# Side-chain substitutions in a minibinder against an arthropod uS4 domain protein

A binder at this site has to cover a hydrophobic surface while accommodating the charges around it. The target, an arthropod small ribosomal subunit protein uS4 N-terminal domain-containing protein, presents helices on which leucines, isoleucines and phenylalanine lie among lysine, arginine, glutamate and glutamine.

Target sequence: MVRKLKYHERKLLKKVDFINWEGTNIKEISVMRKYHITRDEYTKYNKLAQQIRKLVEKISALPNDQFRIQCSAELTDRLYTCGIIQTKRLKKCSLITAKSFCRRRLPVLMIQSGMFSAPLSVAVKYVKHGHVRVGPNVVKDPALLVNRNQEDFITWTDKFQEKIADYKDDHDDYVD

Starting design, a helical minibinder of 72 residues: MTVAELFEEAKRAFREFNAAGIVRGFEREYREERARLSGGEQRRLDRRAARQARAMISVLRELAAILYTLSN

In silico complex, binder last:
């Protein structure tokens, strides 16, 4: 027997729906502000994370051990190489979120690696201005996702390295 | 869609992963099992094999789409 909801119960359910809506927006806005990304970028990462998590469920439900193992390996190997997961285990793929991709953006890795100590906005600016290389190539796109093979080869351009060195000399050397 | 058609589609979908051999192995086992069965047993095997082939195709297509998106 299903009882009818009272007025205050209906009002409370409406509040819950509104709170859930604001909670979703707050998380989206929080991530966008933290990582300096657009809504389109957040939506793309979030959708990709959802697709990966759904695929993990499908792979886990497969009855064929050989096929399941092969698909698991293809997914985990690629996500590990991209740096999205830290161990090659399928259950780690089920924890992937939009933030997982944000952490692989070039300016974020510049800060995380200790290349310099500055706000993320400065790192984004330096990338846009062409001061940063990944391997031999200058990268001006702060949205570049850096994989594990590339993350140790993030460097300043030769000219910008000289500018940083000159700045330090000005602060540390009074002989001039 | 026949079981044979589903296995052909699965082999095409798995070609990129150099794992079509796994699908061919399952197809071979299916053909050998079917040859030993009759009537209703064959129909039951066909339904099971079709479900497996559809699941393989679904996983491979989604996997390929994700791996393509991750390429740069």
């Amino acid at each position: 027997m299903v009882r009818k909801l009272k007025y205050h119960e209906r009002k409370l359910l409406k509040k819950v729906d509104f709170i859930n809506w604001e909670g979703t927006n707050i998380k989206e806005i929080s991530v966008m502000r933290k990582y300096h990304i657009t809504r389109d970028e957040y939506t793309k990462y979030n959708k990709l994370a959802q697709q990966i998590r759904k695929l993990v469920e499908k792979i886990s439900a497969l009855p064929n051990d050989q096929f399941r193992i092969q698909c698991s390996a293809e997914l985990t190997d690629r996500l590990y190489t991209c740096g999205i997961i830290q161990t090659k285990r399928l259950k780690k793929c089920s924890l992937i979120t939009a933030k997982s991709f944000c952490r692989r953006r070039l300016p974020v890795l510049m800060i995380q690696s200790g290349m310099f100590s500055a706000p993320l906005s400065v790192a984004v600016k330096y990338v846009k201005h062409g001061h940063v290389r990944v391997g031999p190539n200058v990268v001006k796109d702060p949205a570049l996702l850096v994989n594990r093979n590339q993350e140790d080869f993030i460097t300043w351009t030769d000219k910008f390295q000289e500018k940083i060195a000159d700045y330090k000399d000005d602060h540390d050397d009074y002989v001039d | 869609m026949t079981v044979a058609e589903l296995f052909e589609e699965a082999k095409r979908a798995f070609r990129e992963f150099n794992a079509a051999g796994i699908v061919r192995g399952f197809e071979r086992e299916y053909r050998e099992e079917r040859a030993r069965l009759s009537g209703g047993e064959q129909r039951r095997l066909d339904r099971r094999a079709a479900r497996q082939a559809r699941a393989m195709i679904s996983v491979l297509r989604e996997l390929a789409a994700i791996l393509y998106t991750l390429s740069n």

All structures and effects on binding described here are computed rather than measured.

The binder's third helix makes most of the starting interface, with help from the first two helices and the loop between them. Each mutant is built on the template, meaning the best design so far, and is compared with it. Target residues are labelled as such, and all others belong to the binder.

1. E62->K and L70->F both alter the third helix, where E62 forms a salt bridge with target K58 and L70 lies against target R78, L79 and C82. This variant is predicted to be a weaker binder than the template and is set aside. K62 now rests on target Q51 and L55, while F70 keeps the leucine's partners and adds target L48, I52 and F101. The hydrogen bond from S71 to target R78 disappears. Charge reversal near a lysine or crowding by the ring could each be responsible.

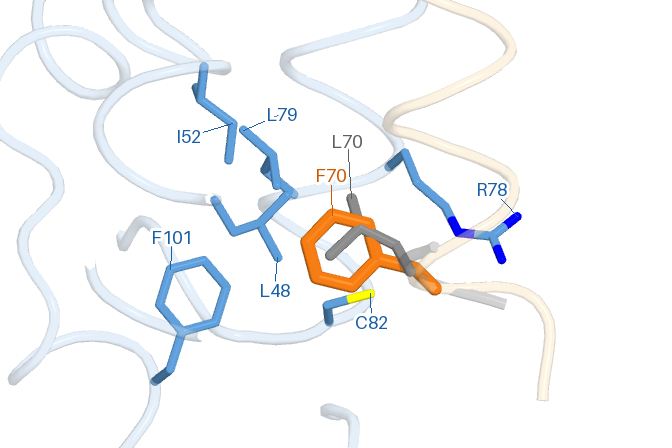
L70->F, with the old side chain in gray, the new one in orange, and target L48, I52, R78, L79, C82 and F101 in blue. The close-ups each come from a single predicted structure, whose polar contacts are dashed; the text goes by what most predictions agree on, which may be fewer bonds.

2. F17->V shrinks a loop residue that leans on target E74. According to the prediction, this mutant binds no differently from the template, which is retained. Valine hardly reaches target E74, and L63 also loses touch with that glutamate, suggesting that packing against it contributes little.

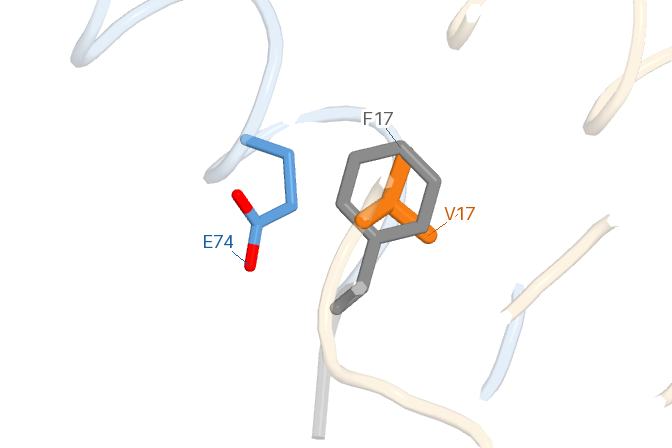
F17->V beside target E74.

3. F14->W enlarges a first-helix residue touching target F67 and Q70, and I22->F enlarges a second-helix residue touching target Q66, F67 and Q70. As a result, predicted affinity is neither gained nor lost, and the template stands. W14 extends to target C71 as well, whereas F22 retains only target Q70. The effects may cancel, or both may be small.

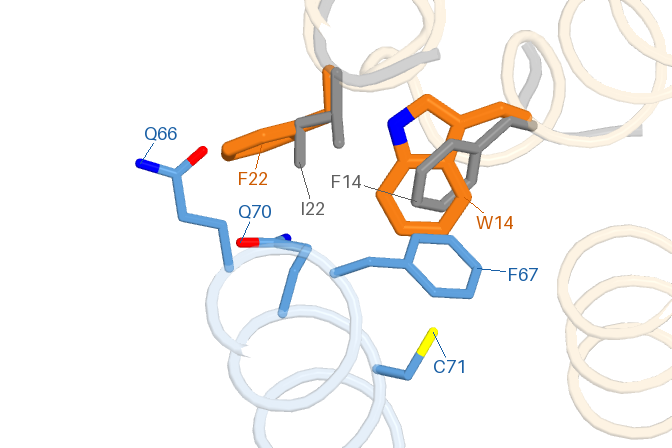
F14->W and I22->F with target Q66, F67, Q70 and C71.

4. S58->E and S71->A replace third-helix serines that hydrogen-bond to target K58 and R78, respectively. With both in place, modelled binding is about the same as for the template, and neither is kept. E58 makes a salt bridge with target K58, while A71 only grazes target R78. An ion pair must pay for the water it displaces, which may explain why it brings no evident benefit.

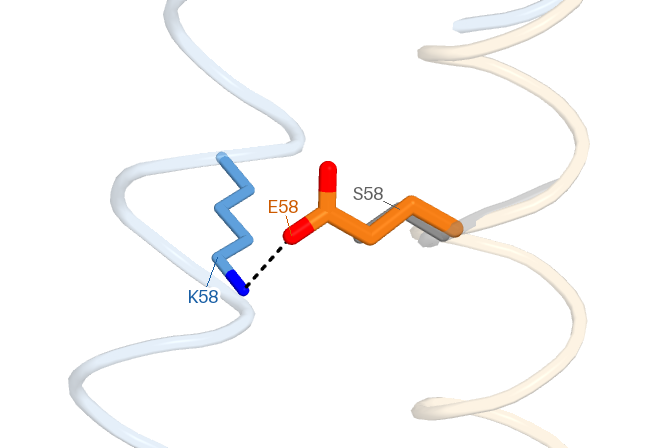
S58->E next to target K58.

5. V59->E puts a charge where valine nestles among target L55, K58, L62, F67 and C71. It comes with L67->W, at a leucine that holds target R78 through packing and a backbone hydrogen bond. With these in place, the target is predicted to be engaged far worse than by the template, and the pair is dropped. The model cannot place this mutant reliably, so its contacts are unknown. Burying a carboxylate among hydrophobic groups is a likely cause, although the bulky tryptophan may contribute.

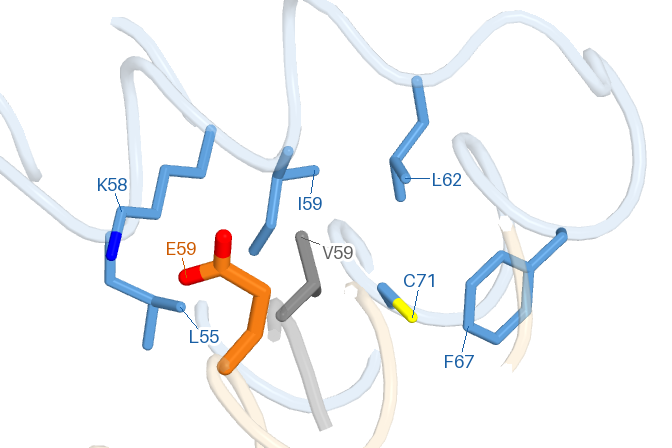
The site of V59->E, with target L55, K58, I59, L62, F67 and C71.

6. F17->H changes the loop residue on target E74, and L70->W changes the leucine on target R78, L79 and C82. This variant is computed to be a far weaker binder than the template and goes no further. H17 gains a hydrogen bond to target E74. W70 leaves target R78 and L79 to lie against target L48, C82, I84, F101 and L145, while V59, L63 and T69 all lose some packing. The indole plausibly disturbs the seating of the third helix, an interpretation consistent with the earlier mutant carrying phenylalanine here.

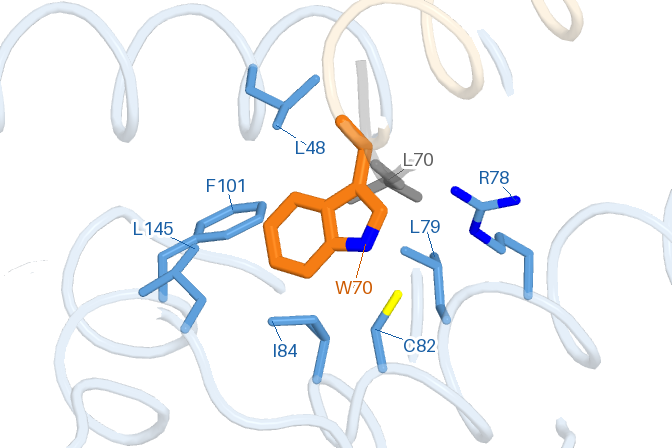
L70->W among target L48, R78, L79, C82, I84, F101 and L145.

7. S58->A removes the hydroxyl from the serine that hydrogen-bonds to target K58. The prediction has this mutant binding as well as the template, which remains in use. Alanine makes no lasting contact with the target, so the hydrogen bond appears dispensable.

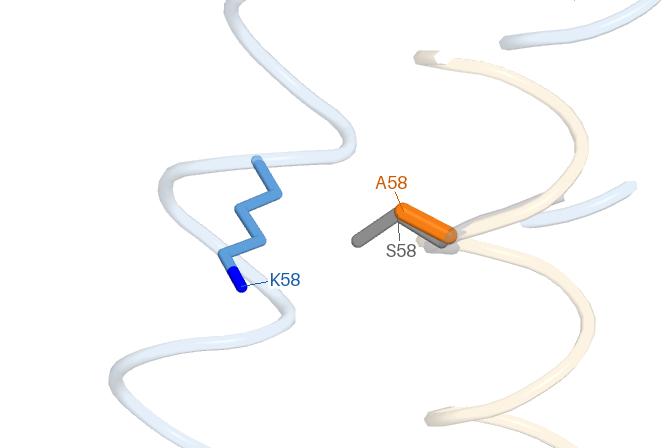
S58->A near target K58.

8. A55->W enlarges a third-helix residue that just brushes target L62, and E62->Y replaces the salt-bridge partner of target K58. As a result, predicted affinity is lost, and the template is unchanged. W55 covers target A61, L62 and P63. Y62 lies along target Q51, K54, L55 and K58 and hydrogen-bonds to the backbone of that glutamine. Meanwhile S58 loses its bond to target K58, and I66 separates from target L48. The new rings may make their contacts at the expense of the existing fit.

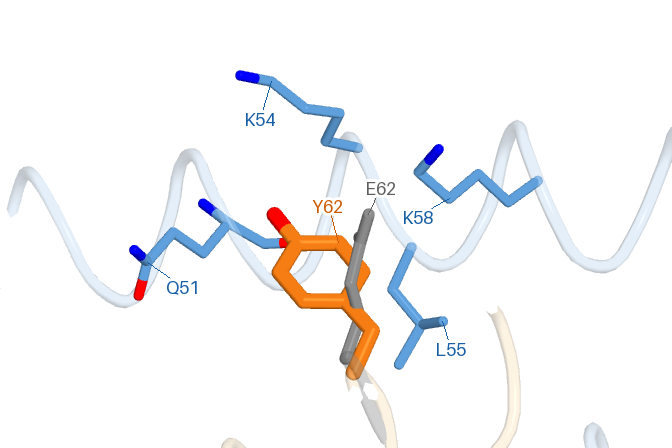
E62->Y with target Q51, K54, L55 and K58.

9. F17->L replaces the ring resting on target E74, and Q52->D shortens a third-helix residue that scarcely meets target P63. With this pair in place, binding is expected to match that of the template, so the pair is not adopted. L17 has no persistent partner, and D52 stays at the margin of target P63. As with valine, the loop seems able to do without its aromatic ring.

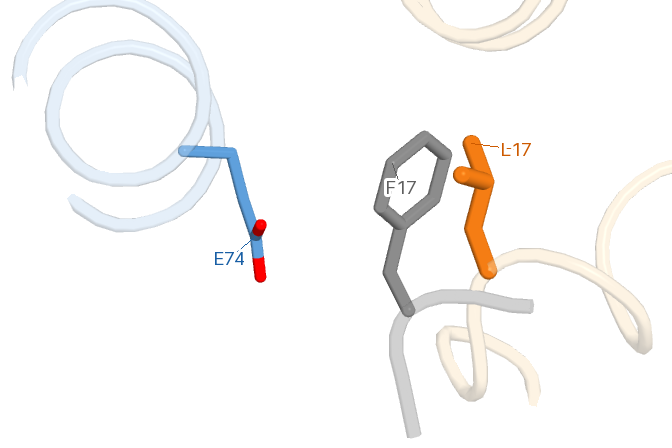
F17->L beside target E74.

10. N72->R adds a positive side chain at the binder's C terminus, where asparagine has no stable contact. With it in place, the target is engaged as well as by the template in the model, and N72 is retained. Arginine also finds no regular partner, and S71 loses its hydrogen bond to target R78 at no apparent cost.

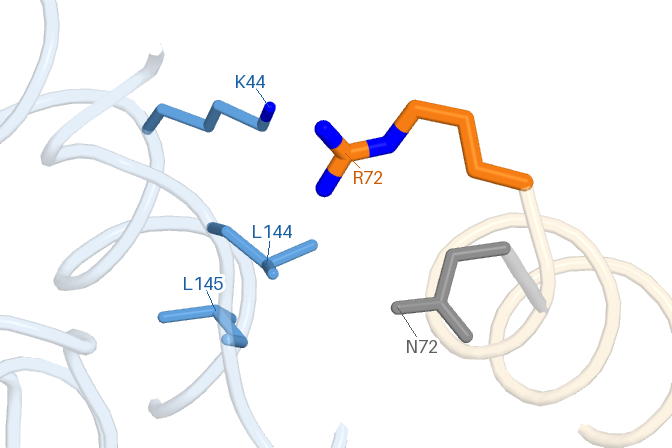
N72->R with target K44, L144 and L145.

11. N72->K puts lysine at the same unengaged position. This variant is no different from the template in predicted binding and is also left behind. K72 stays free, Q52 settles against target P63, and the bond between S71 and target R78 again lapses. The terminal side chain probably lies outside the working interface.

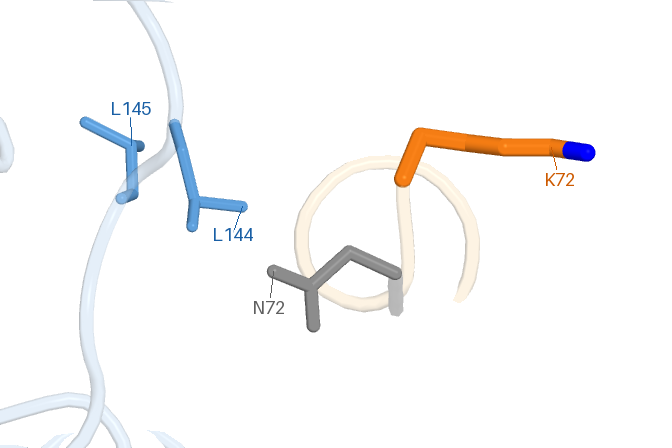
N72->K with target L144 and L145.

12. I22->M alters the residue on target Q66, F67 and Q70, while L63->V shortens a third-helix leucine that reaches target L55, C71, E74 and L75. According to the prediction, this mutant binds worse than the template, and it is discarded. M22 preserves the isoleucine's partners, but V63 touches only target L55. Lost reach at position 63 is the likelier cause, although the pair cannot establish that.

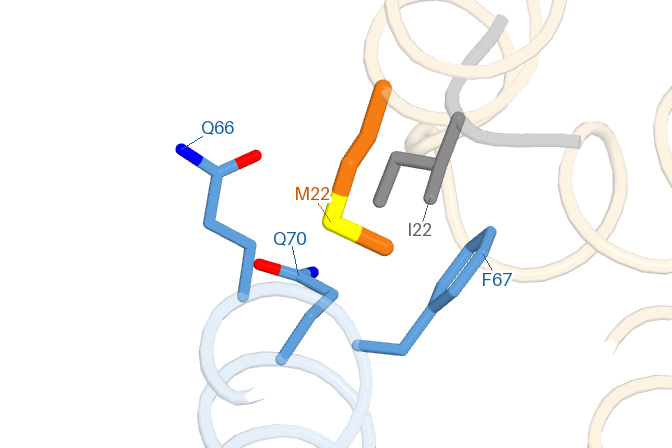
I22->M against target Q66, F67 and Q70.

13. L63->I exchanges the leucine on target L55, C71, E74 and L75 for its isomer. As a result of this single substitution, computed affinity falls, so leucine stays. Like valine, isoleucine keeps only target L55, and nearby V59 trades target K58 and F67 for target I59. Both replacements branch at the beta carbon, close to the backbone. Leucine branches farther out, which probably lets it fill the space by target C71 and L75.

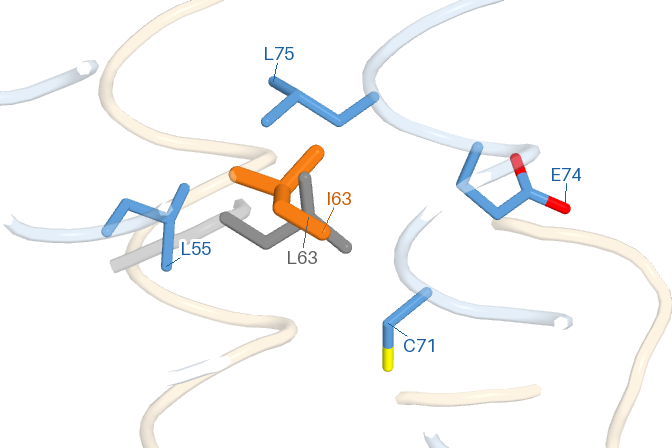
L63->I among target L55, C71, E74 and L75.

14. F26->I replaces a second-helix ring that contacts target N64 and F67. With it in place, predicted binding is stronger than for the template, and this mutant becomes the new template. I26 retains only target N64, Q52 now packs against target P63, and V59 parts from target F67. The contacts do not readily explain the gain, though a smaller side chain may let the binder sit more comfortably against the target's loop.

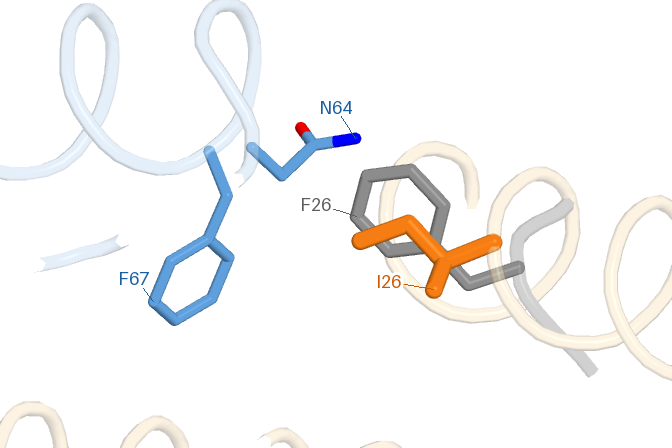
F26->I beside target N64 and F67.

15. Q52->D and L60->A shorten third-helix residues that touch target P63 and F67, respectively. With both in place, the target is predicted to be engaged better than by the template, and they are carried forward with I26. D52 only skims target P63, and A60 has no sustained contact. Elsewhere, I26 reaches target F67, F14 shifts from target Q70 to target C71, and A19 and L63 lose some packing. Q52->D was part of a neutral pair earlier, which hints that extra room around target F67 matters, but neither substitution is tested alone.

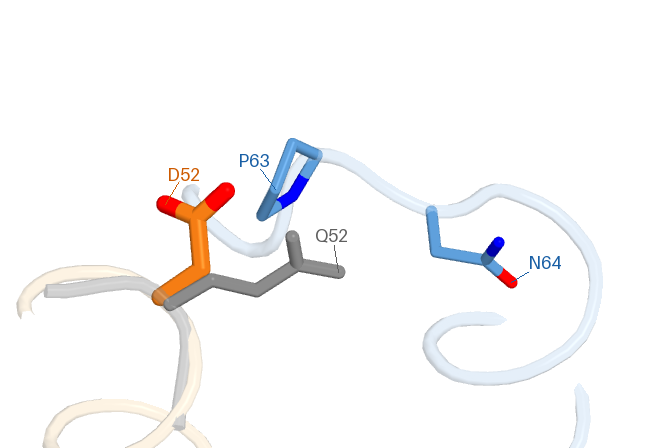
Q52->D near target P63 and N64.

16. S58->W replaces the serine bonded to target K58, and I66->Y replaces a third-helix isoleucine set among target L48, Q51, I52 and L55. This variant is modelled as a far weaker binder than the template and is not retained. W58 lies on target K54 and K58. Y66 hydrogen-bonds to the backbone of target L48 and reaches target L75, but gives up target L55. Since I22, I26 and V59 also lose contacts, the added bulk may shift the whole binder.

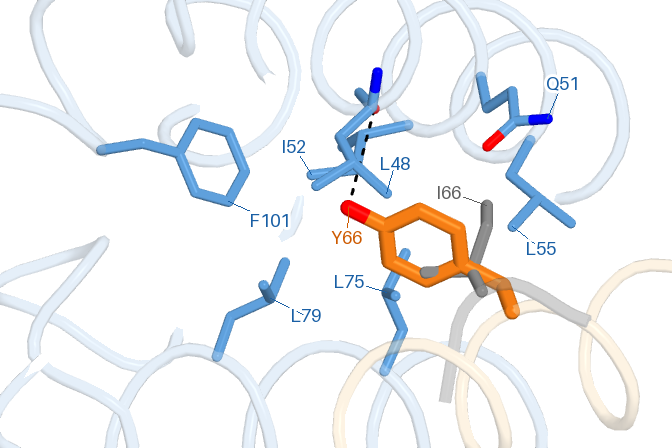
I66->Y with target L48, Q51, I52, L55, L75, L79 and F101.

17. V59->M lengthens the valine that now touches target L55, K58, L62 and C71. By the prediction, this mutant binds no differently from the template, so valine remains. Methionine picks up target I59 and F67 but releases target C71. The position seems to accept another hydrophobic shape, in keeping with the idea that charge was the difficulty with glutamate.

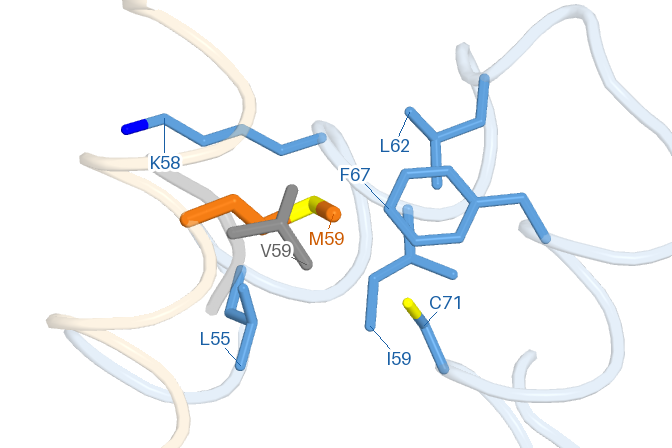
V59->M among target L55, K58, I59, L62, F67 and C71.

18. F14->S removes the ring that contacts target F67 and C71, and S58->W replaces the serine that hydrogen-bonds to target K58. As a result, predicted affinity is gained, and both substitutions enter the template. S14 hardly meets target F67, while W58 spreads over target K54, L55 and K58. V59 gains target I59, L63 regains target C71, and E62 exchanges its salt bridge for packing on target L55. The indole may benefit from covering the lysines' hydrocarbon stems, and serine may relieve crowding, but their shares cannot be separated. The result also points to Y66 as the likelier liability in mutant 16.

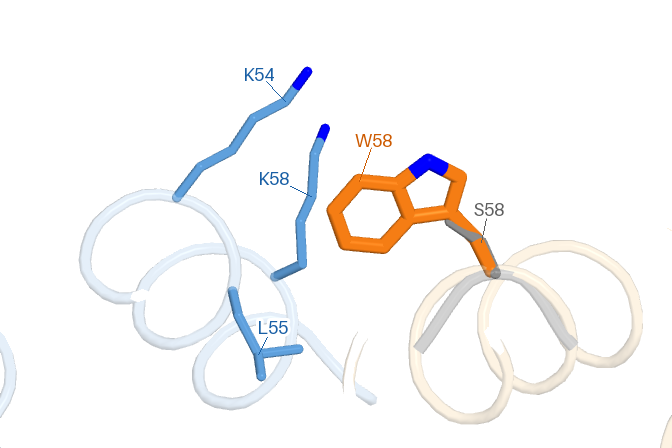
S58->W against target K54, L55 and K58.

Mutant 18 is the best design overall. It carries F14->S, F26->I, Q52->D, S58->W and L60->A, and is predicted to bind far better than the starting design, with a confidently modelled interface.

Final sequence: MTVAELFEEAKRASREFNAAGIVRGIEREYREERARLSGGEQRRLDRRAARDARAMIWVARELAAILYTLSN

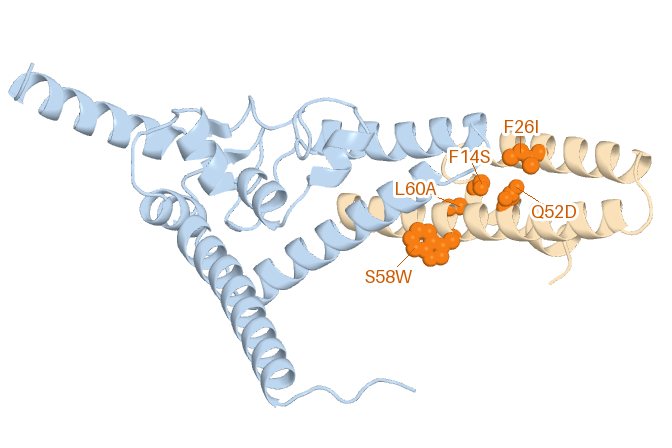
The final complex, with the target in pale blue, the binder in pale orange, and side chains that differ from the start as orange spheres.

For this target, the predictions favor a helix with an aliphatic face built from V59, L63, I66 and L70, covering the hydrophobic surface that includes target L48, I52, L55, C71, L75 and L79. The clearest preference is for leucine over a beta-branched residue at position 63. Position 59 accepts valine or methionine, and L67 supports this face by holding target R78. Tryptophan suits flanking position 58, where it can lie across target K54, L55 and K58, at least in company with S14.

Around target F67, the predictions favor less bulk. Every improved mutant shrinks a residue there, at position 14, 26 or 60, leaving A19, I22, V23 and M56 to cover the ring. Positions 17, 71 and 72 appear tolerant, and added polar contacts bring no evident advantage.

The changes to avoid are a charge at position 59, aromatic rings at positions 66, 67 and 70, and lysine or tyrosine in place of E62, although each of these warnings rests on paired substitutions. Several of those side chains reach new target residues while predicted binding falls, so a new contact is best judged by what it does to the fit of the rest of the helix.